An arginine on a surface loop is the most distinctive residue of this site on a Pseudomonas phage tail fiber protein, offering a binder backbone hydrogen bonds, a long stem to lie against and a charged tip. The structures described here are models, and every effect on binding is estimated from them by computation, never measured.

Target sequence: MSAAVTLDSLTYYLSNQAIASRPTAWTVSLHSAAPGVDGIANELAYSGYARRAVVFDFDDSAPAAPFASNTADLTFPAPGTDQTVTHVVVWGGSVPLVIQALRDPKTLPAGVDAILAAGELIIGGTN

Starting binder, a 64-residue minibinder: QPKRAYLLSQKSYDLIERALRDGNERLRERFRRRLRERFGSNPDALREAARRGEMPPIALRLFQ

The two are predicted to dock like this:
């Protein structure tokens, strides 16, 4: 969870102060290196690149380890030049919610779509 | 050259690994179902998907 989400959680559960309204739309961004605490750094910028809308479902099959995951494939259109992806960021509106590393840095070759398959983007589950 | 580049999250890998280690059968079956929906239930198709980088090789252990 991002610093912004951590602060909202602490504020919501441990004080009488209001927090911001919950997001109504979620997107995913791709990054060529660590995005930083605000999720902004190193976002890809190739022609045709845009953040992709995501819908989550929730799973509580593992007691004490509920998680959310994307319900459908997220497809990022092929770049015109080779790119490298190391991290993704999940956004709620303009707020960075989660910053996650890929298993390994991934070369996104020119002419090849990038896919986050349904169920691959997991939030929660452990820690 | 592959037609698609699959982005594999560290979190997904870690959760599969823990499901295998902890013996959590409900979580294992959830992952099996997703992999069968994408790649089918043929063991050769699953092995080929892992070889192509479309799923992590550790996920093959879900079917052993």
């Amino acid at each position: 969870m991002s610093a912004a989400v951590t602060l909202d959680s602490l504020t919501y559960y441990l004080s009488n102060q209001a927090i911001a309204s919950r997001p109504t739309a979620w997107t995913v961004s791709l990054h060529s290196a660590a995005p930083g605490v605000d999720g902004i750094a190193n976002e890809l910028a190739y022609s045709g690149y845009a953040r992709r809308a995501v819908v989550f479902d929730f799973d509580d099959s593992a007691p004490a380890a509920p998680f959310a995951s994307n319900t459908a494939d997220l497809t990022f259109p092929a770049p015109g030049t080779d790119q490298t992806v190391t991290h993704v960021v999940v956004w709620g509106g303009s707020v960075p919610l989660v910053i996650q590393a890929l298993r390994d840095p991934k070369t996104l070759p020119a002419g090849v779509d990038a896919i986050l398959a349904a169920g691959e983007l997991i939030i929660g589950g452990t820690n | 050259q592959p037609k698609r580049a699959y982005l594999l999250s560290q979190k997904s890998y870690d959760l599969i690994e823990r499901a295998l280690r902890d013996g959590n059968e409900r979580l294992r079956e959830r992952f099996r179902r997703r992999l069968r929906e994408r790649f089918g239930s043929n063991p050769d198709a699953l092995r080929e998907a892992a070889r192509r980088g479309e799923m992590p090789p550790i996920a093959l252990r879900l079917f052993q």

That arginine is the target's R103. The binder's first strand pairs with the target strand carrying D113 and I115, placing binder L7 among target L30, L102 and L116. A short loop and the first helix pass target R103, E120 and I122, and the second helix reaches target D57, D59 and F67. Each variant edits the working design, the best binder so far, which is initially the starting sequence.

What happens with R4L in the strand and K11H in the first helix?

Prediction: Affinity is expected to fall sharply, and the variant has no reliable docked model. Binder R4 lies against target I115, while K11 hydrogen bonds to the backbone of target G124 and T126. Histidine may be too short to reach them, though either edit could be responsible.

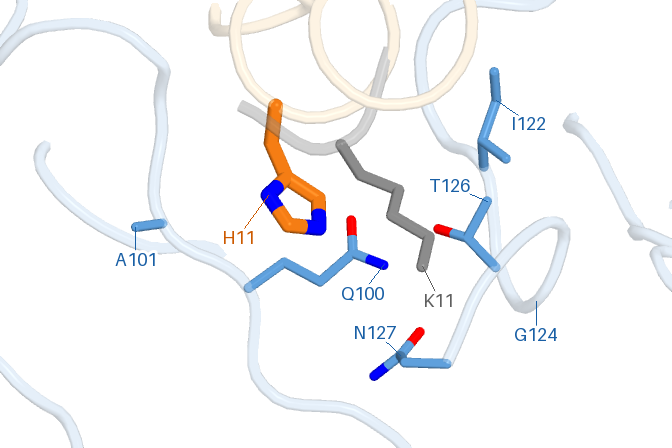
K11H laid onto the earlier pose near target I122, G124 and T126, with the old side chain gray, the new one orange and target residues blue. Each close-up shows one of several predicted models, with close polar atoms joined by dashes; a bond that most other predictions lack is treated as absent in the text.

How does the binder fare with Q1L at its tip and S9N in the short loop?

Prediction: The pair is computed to be unfavorable. Position 1 makes no lasting contact either way, which points toward S9N. Asparagine gains a hydrogen bond to target Q100 but gives up serine's bond to the target E120 backbone, perhaps a poor trade in this turn.

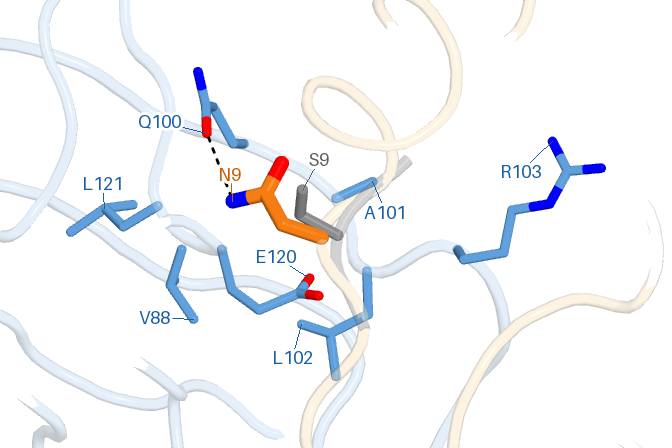
S9N with target Q100, R103 and E120.

What about S9T, together with R26Q in the second helix?

Prediction: Affinity is expected to rise. Threonine keeps serine's hydrogen bonds and adds one to the side chain of target E120, while binder Q26 only grazes target S61, where arginine rested. A small, branched hydroxyl residue may steady the loop, but the edits are not tested apart. Both enter the working design.

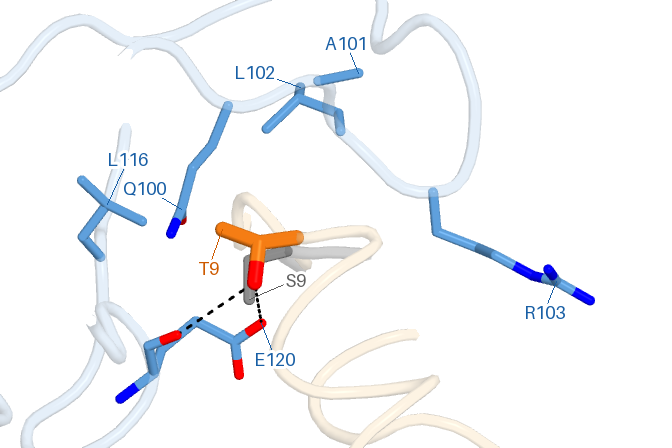
S9T with target Q100, L116 and E120.

What do L8H in the loop and K11A in the first helix do?

Prediction: This variant is expected to be a weaker binder. Binder H8 keeps its backbone pairing with target R103 and bonds to E120, as binder T9 loses bonds to that glutamate. Alanine cannot make lysine's bonds to target G124 and T126 and scarcely meets Q100 or I122, a plausible cost.

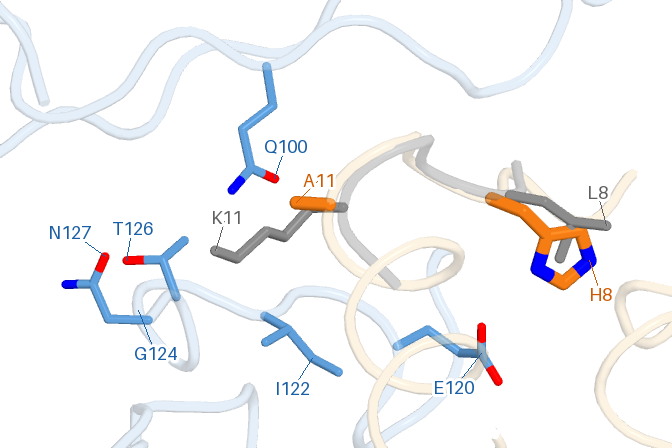
K11A and L8H with target Q100, E120, I122 and T126.

How does L7F in the strand combine with R30E in the second helix?

Prediction: The combination is computed to be highly unfavorable, with no dependable placement on the target. Phenylalanine may crowd the pocket that leucine fills between target L30, L102 and L116. Glutamate puts a negative charge where binder R30 forms salt bridges with target D57 and D59. Either could suffice.

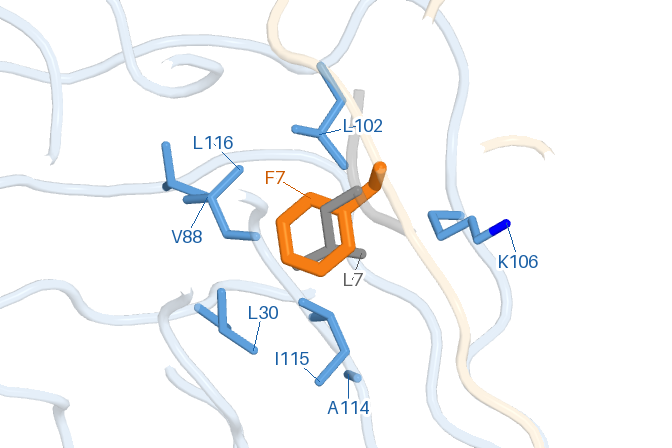
L7F with target L30, L102 and L116.

What if the second helix takes F31L and R38L?

Prediction: Computed affinity stays about level, and the working design stands. Binder residue 31 shifts from target I122 to F67. Residue 38 exchanges a salt bridge with target D73 and contact with A117 for contact with A118, suggesting that the bridge is dispensable.

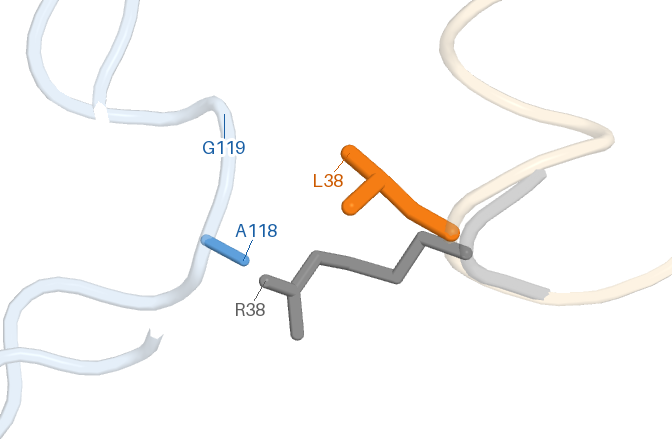
R38L by target A118 and G119, with the old binder laid onto the new pose.

What follows from A5I in the strand and R38H in the second helix?

Prediction: These edits are expected to hurt badly. Isoleucine keeps the strand pairing and adds contact with target L108, V112 and A114, while histidine hydrogen bonds to target D73 in place of the salt bridge. Binder T9, however, loses its hold on target E120. Bulk at position 5 may displace the loop downstream.

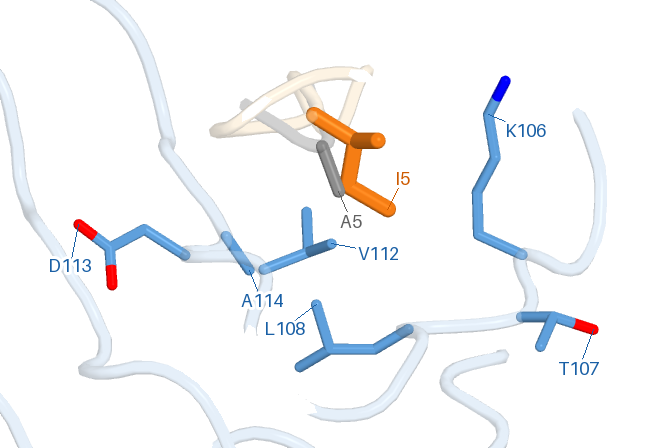
A5I with target L108, V112 and A114.

How do A5W and K11M perform?

Prediction: Predicted affinity falls steeply. Tryptophan spreads over target K106, L108 and P109, and binder T9 turns from target E120 toward Q100. Methionine retains lysine's contact with target Q100 and I122 but has no amine for the G124 and T126 backbone. The added hydrophobic surface apparently does not make up for such losses.

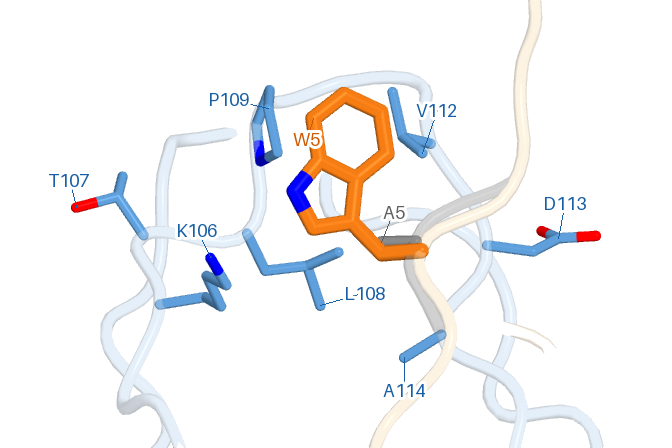
A5W with target K106, L108 and P109.

What is the effect of A5E, with L27I in the second helix?

Prediction: The edits are expected to reduce affinity. Glutamate forms a salt bridge with target K106, and isoleucine meets target F67 as leucine does. Binder T9 again leaves target E120 for Q100, so the new charge pair may come at the price of a shifted loop.

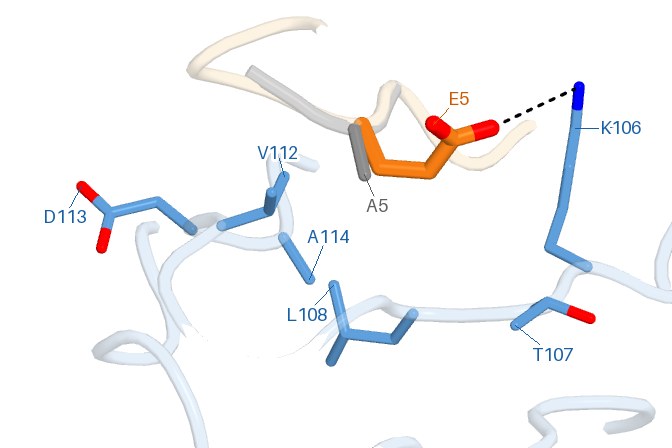
A5E with target K106, L108 and V112.

And A5W paired with K11R?

Prediction: A much weaker binder is expected. Tryptophan covers target K106, L108, P109 and V112, and binder T9 lets go of target E120. Arginine preserves the charge at position 11 but loses target I122 and the backbone bonds to G124 and T126. Charge alone does not seem to reproduce lysine's fit, although A5W clouds the comparison.

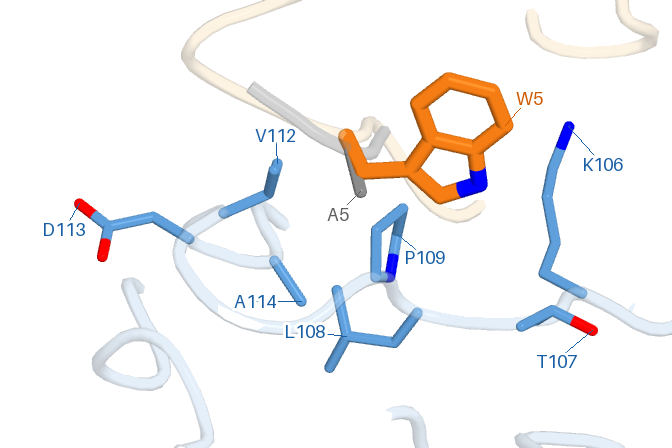
A5W with target K106, L108, P109 and V112.

Where do A5V and R30S leave the design?

Prediction: Little change in affinity is expected, and neither edit is kept. Valine touches target K106 and V112 and, unlike the larger replacements, leaves binder T9 bonded to target E120. Serine replaces the salt bridges to target D57 and D59 with a hydrogen bond to D59. Both edits seem tolerated, unless their effects cancel.

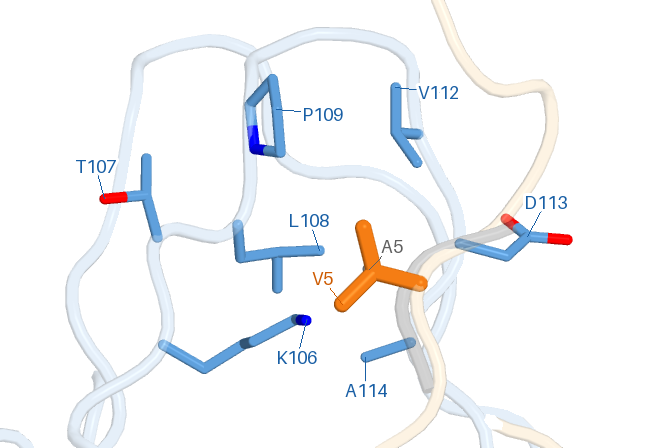
A5V with target K106 and V112.

What comes of S12Y and Y13F, neighbors in the first helix?

Prediction: The pair is expected to enhance affinity. Serine hardly reaches target E120 and I122, whereas tyrosine lies against both. Phenylalanine gives up a hydrogen bond to target R103 but still rests on it, now joined by binder L8. Binder T9 loses its bonds to target E120, so these are not essential, perhaps because the new ring covers that surface. The working design adopts both edits.

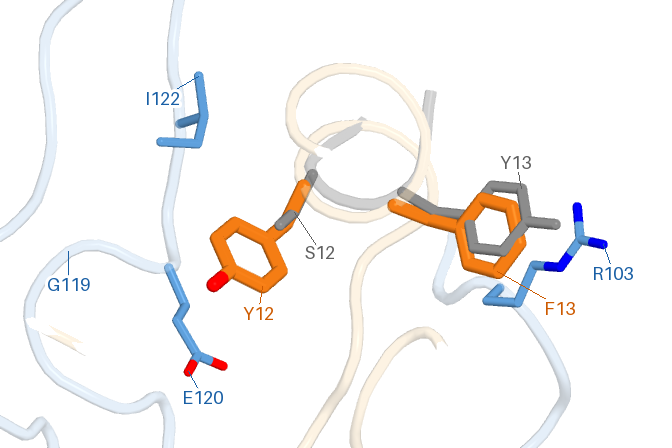
S12Y and Y13F with target R103, E120 and I122.

How does it respond to D22E in the first helix and R30W in the second?

Prediction: The result is computed to be roughly neutral, so nothing is carried forward. Binder residue 22 stays clear of the target. Tryptophan gives up arginine's salt bridges, but hydrogen bonds to target D59 and lies across F67, S69, G119 and I122. Broader packing may offset the lost charge pairing.

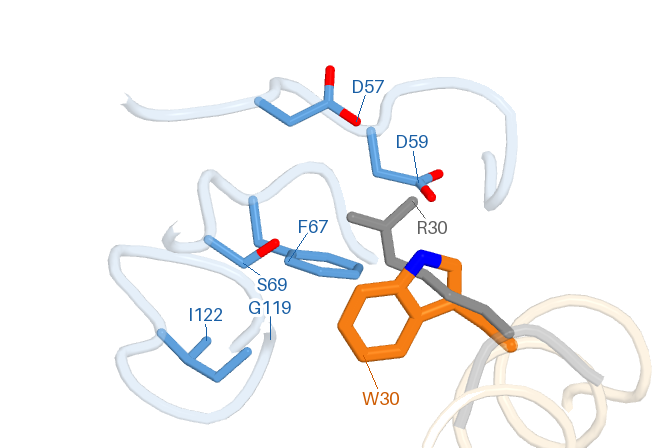
R30W with target D57, D59, F67 and I122.

What about L7E in the strand and R18K in the first helix?

Prediction: Computed affinity drops heavily, and no trustworthy complex emerges. Binder R18 hydrogen bonds to target T126, which lysine might miss. The likelier problem is burying glutamate's charge among target L30, L102 and L116, where leucine sits.

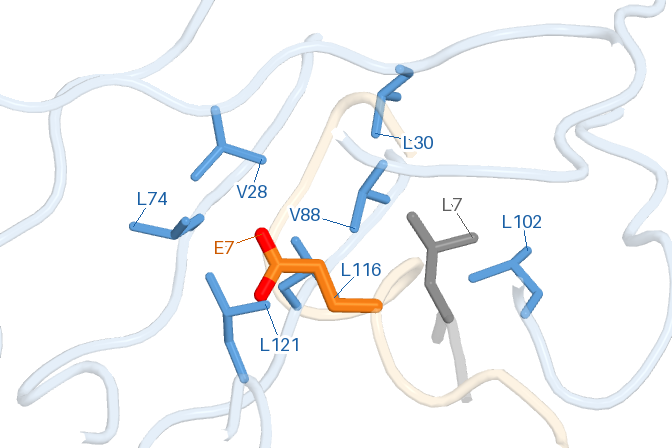
L7E laid onto the earlier pose, among target L30, L102 and L116.

What does F13Y do alongside R30W?

Prediction: Affinity is expected to hold about steady, and the working design is unchanged. Tryptophan repeats its earlier contacts, and tyrosine rests on target R103 as phenylalanine does. Since R30W is also neutral beside D22E, the hydroxyl at position 13 seems to matter little, making S12Y the likelier source of the earlier gain.

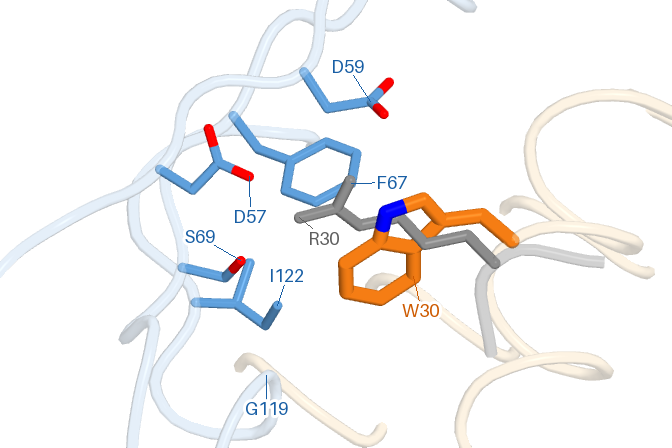
R30W with target D59, F67, S69 and G119.

What happens when L8A accompanies F13E?

Prediction: The edits are computed to be strongly unfavorable. Glutamate forms a salt bridge with target R103, but alanine loses leucine's packing and backbone pairing there, and binder Q10 loses its bond to the arginine's side chain. An opposite charge seems a poor substitute for the surrounding contacts.

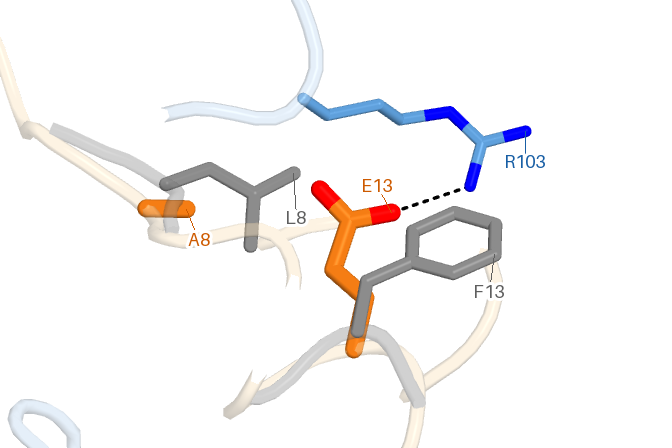
L8A and F13E with target R103.

How does T9R fare with F13Y?

Prediction: Predicted affinity falls a long way. Threonine sits lightly among target V88, L102 and L116, while arginine forms a salt bridge with target E120. Binder L8, Q10 and Y13 all lose contacts with target R103. Because F13Y is tolerated beside R30W, the long arginine probably unsettles the loop.

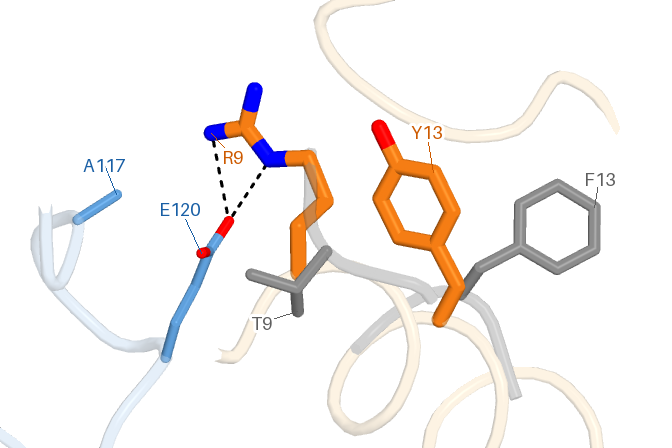
T9R and F13Y with target A117 and E120, the old binder laid onto the new pose.

What results from Y6L in the strand and F13L in the first helix?

Prediction: The pair is expected to hurt. Binder L6 only brushes target I115 and A117, which tyrosine covers. Binder L13 still meets target R103, though L8 and Q10 lose side-chain contacts with it. Flat rings may suit these surfaces better, but the cost cannot be divided between the edits.

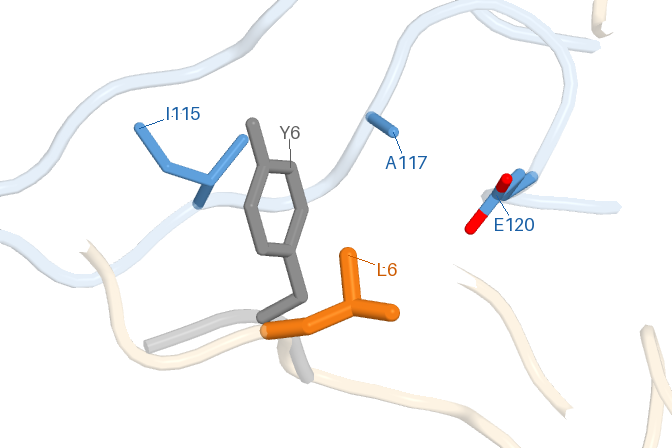
Y6L with target I115, A117 and E120.

What is the outcome of L7K in the strand and E54K in a later loop?

Prediction: A far weaker binder is expected, and its position on the target cannot be modelled with confidence. Lysine at position 7 brings charge into the leucine-lined pocket. At position 54 it replaces a salt bridge to target K106 with likely repulsion. Both may contribute.

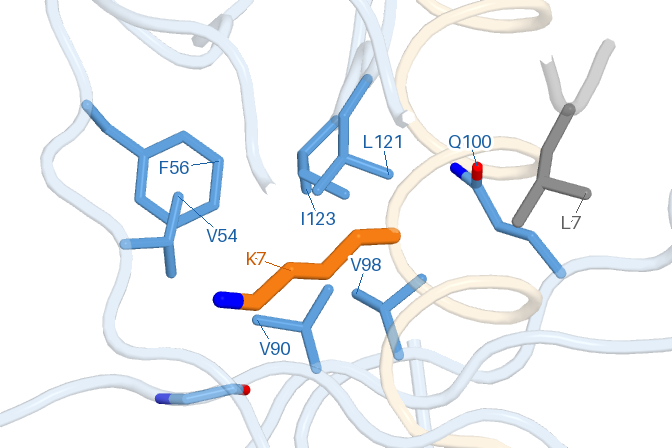
L7K laid onto the earlier pose, with target F56, V90, L121 and I123.

The best design overall carries S9T, R26Q, S12Y and Y13F. Its interface is modelled with confidence, and its predicted affinity is far above that of the start.

Final binder: QPKRAYLLTQKYFDLIERALRDGNEQLRERFRRRLRERFGSNPDALREAARRGEMPPIALRLFQ

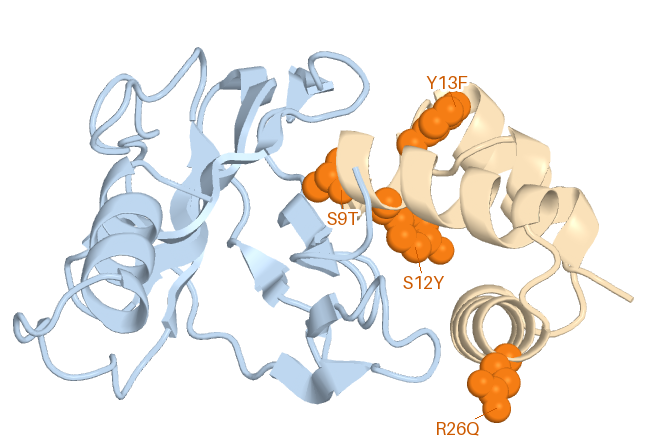
The final complex, with the target pale blue, the binder pale orange and side chains that differ from the start as orange spheres.

The predictions favor a binder strand paired with target D113 and I115, with alanine or valine at position 5, tyrosine at 6 and leucine at 7 in the hydrophobic pocket. Beyond it, they favor binder L8, Q10 and an aromatic residue at 13 around target R103, a compact threonine at 9, lysine at 11 reaching the target G124 and T126 backbone, and tyrosine at 12 over target E120 and I122. These preferences are inferred from paired edits.

The second helix appears more forgiving, accepting arginine, serine or tryptophan at position 30. The models argue against charge or extra bulk at 7, large side chains at 5 and 9, and probably like charges facing target D57, D59 or K106. New salt bridges from positions 5, 9 and 13 all accompany lower predicted affinity, so they are best avoided where they cost neighboring contacts.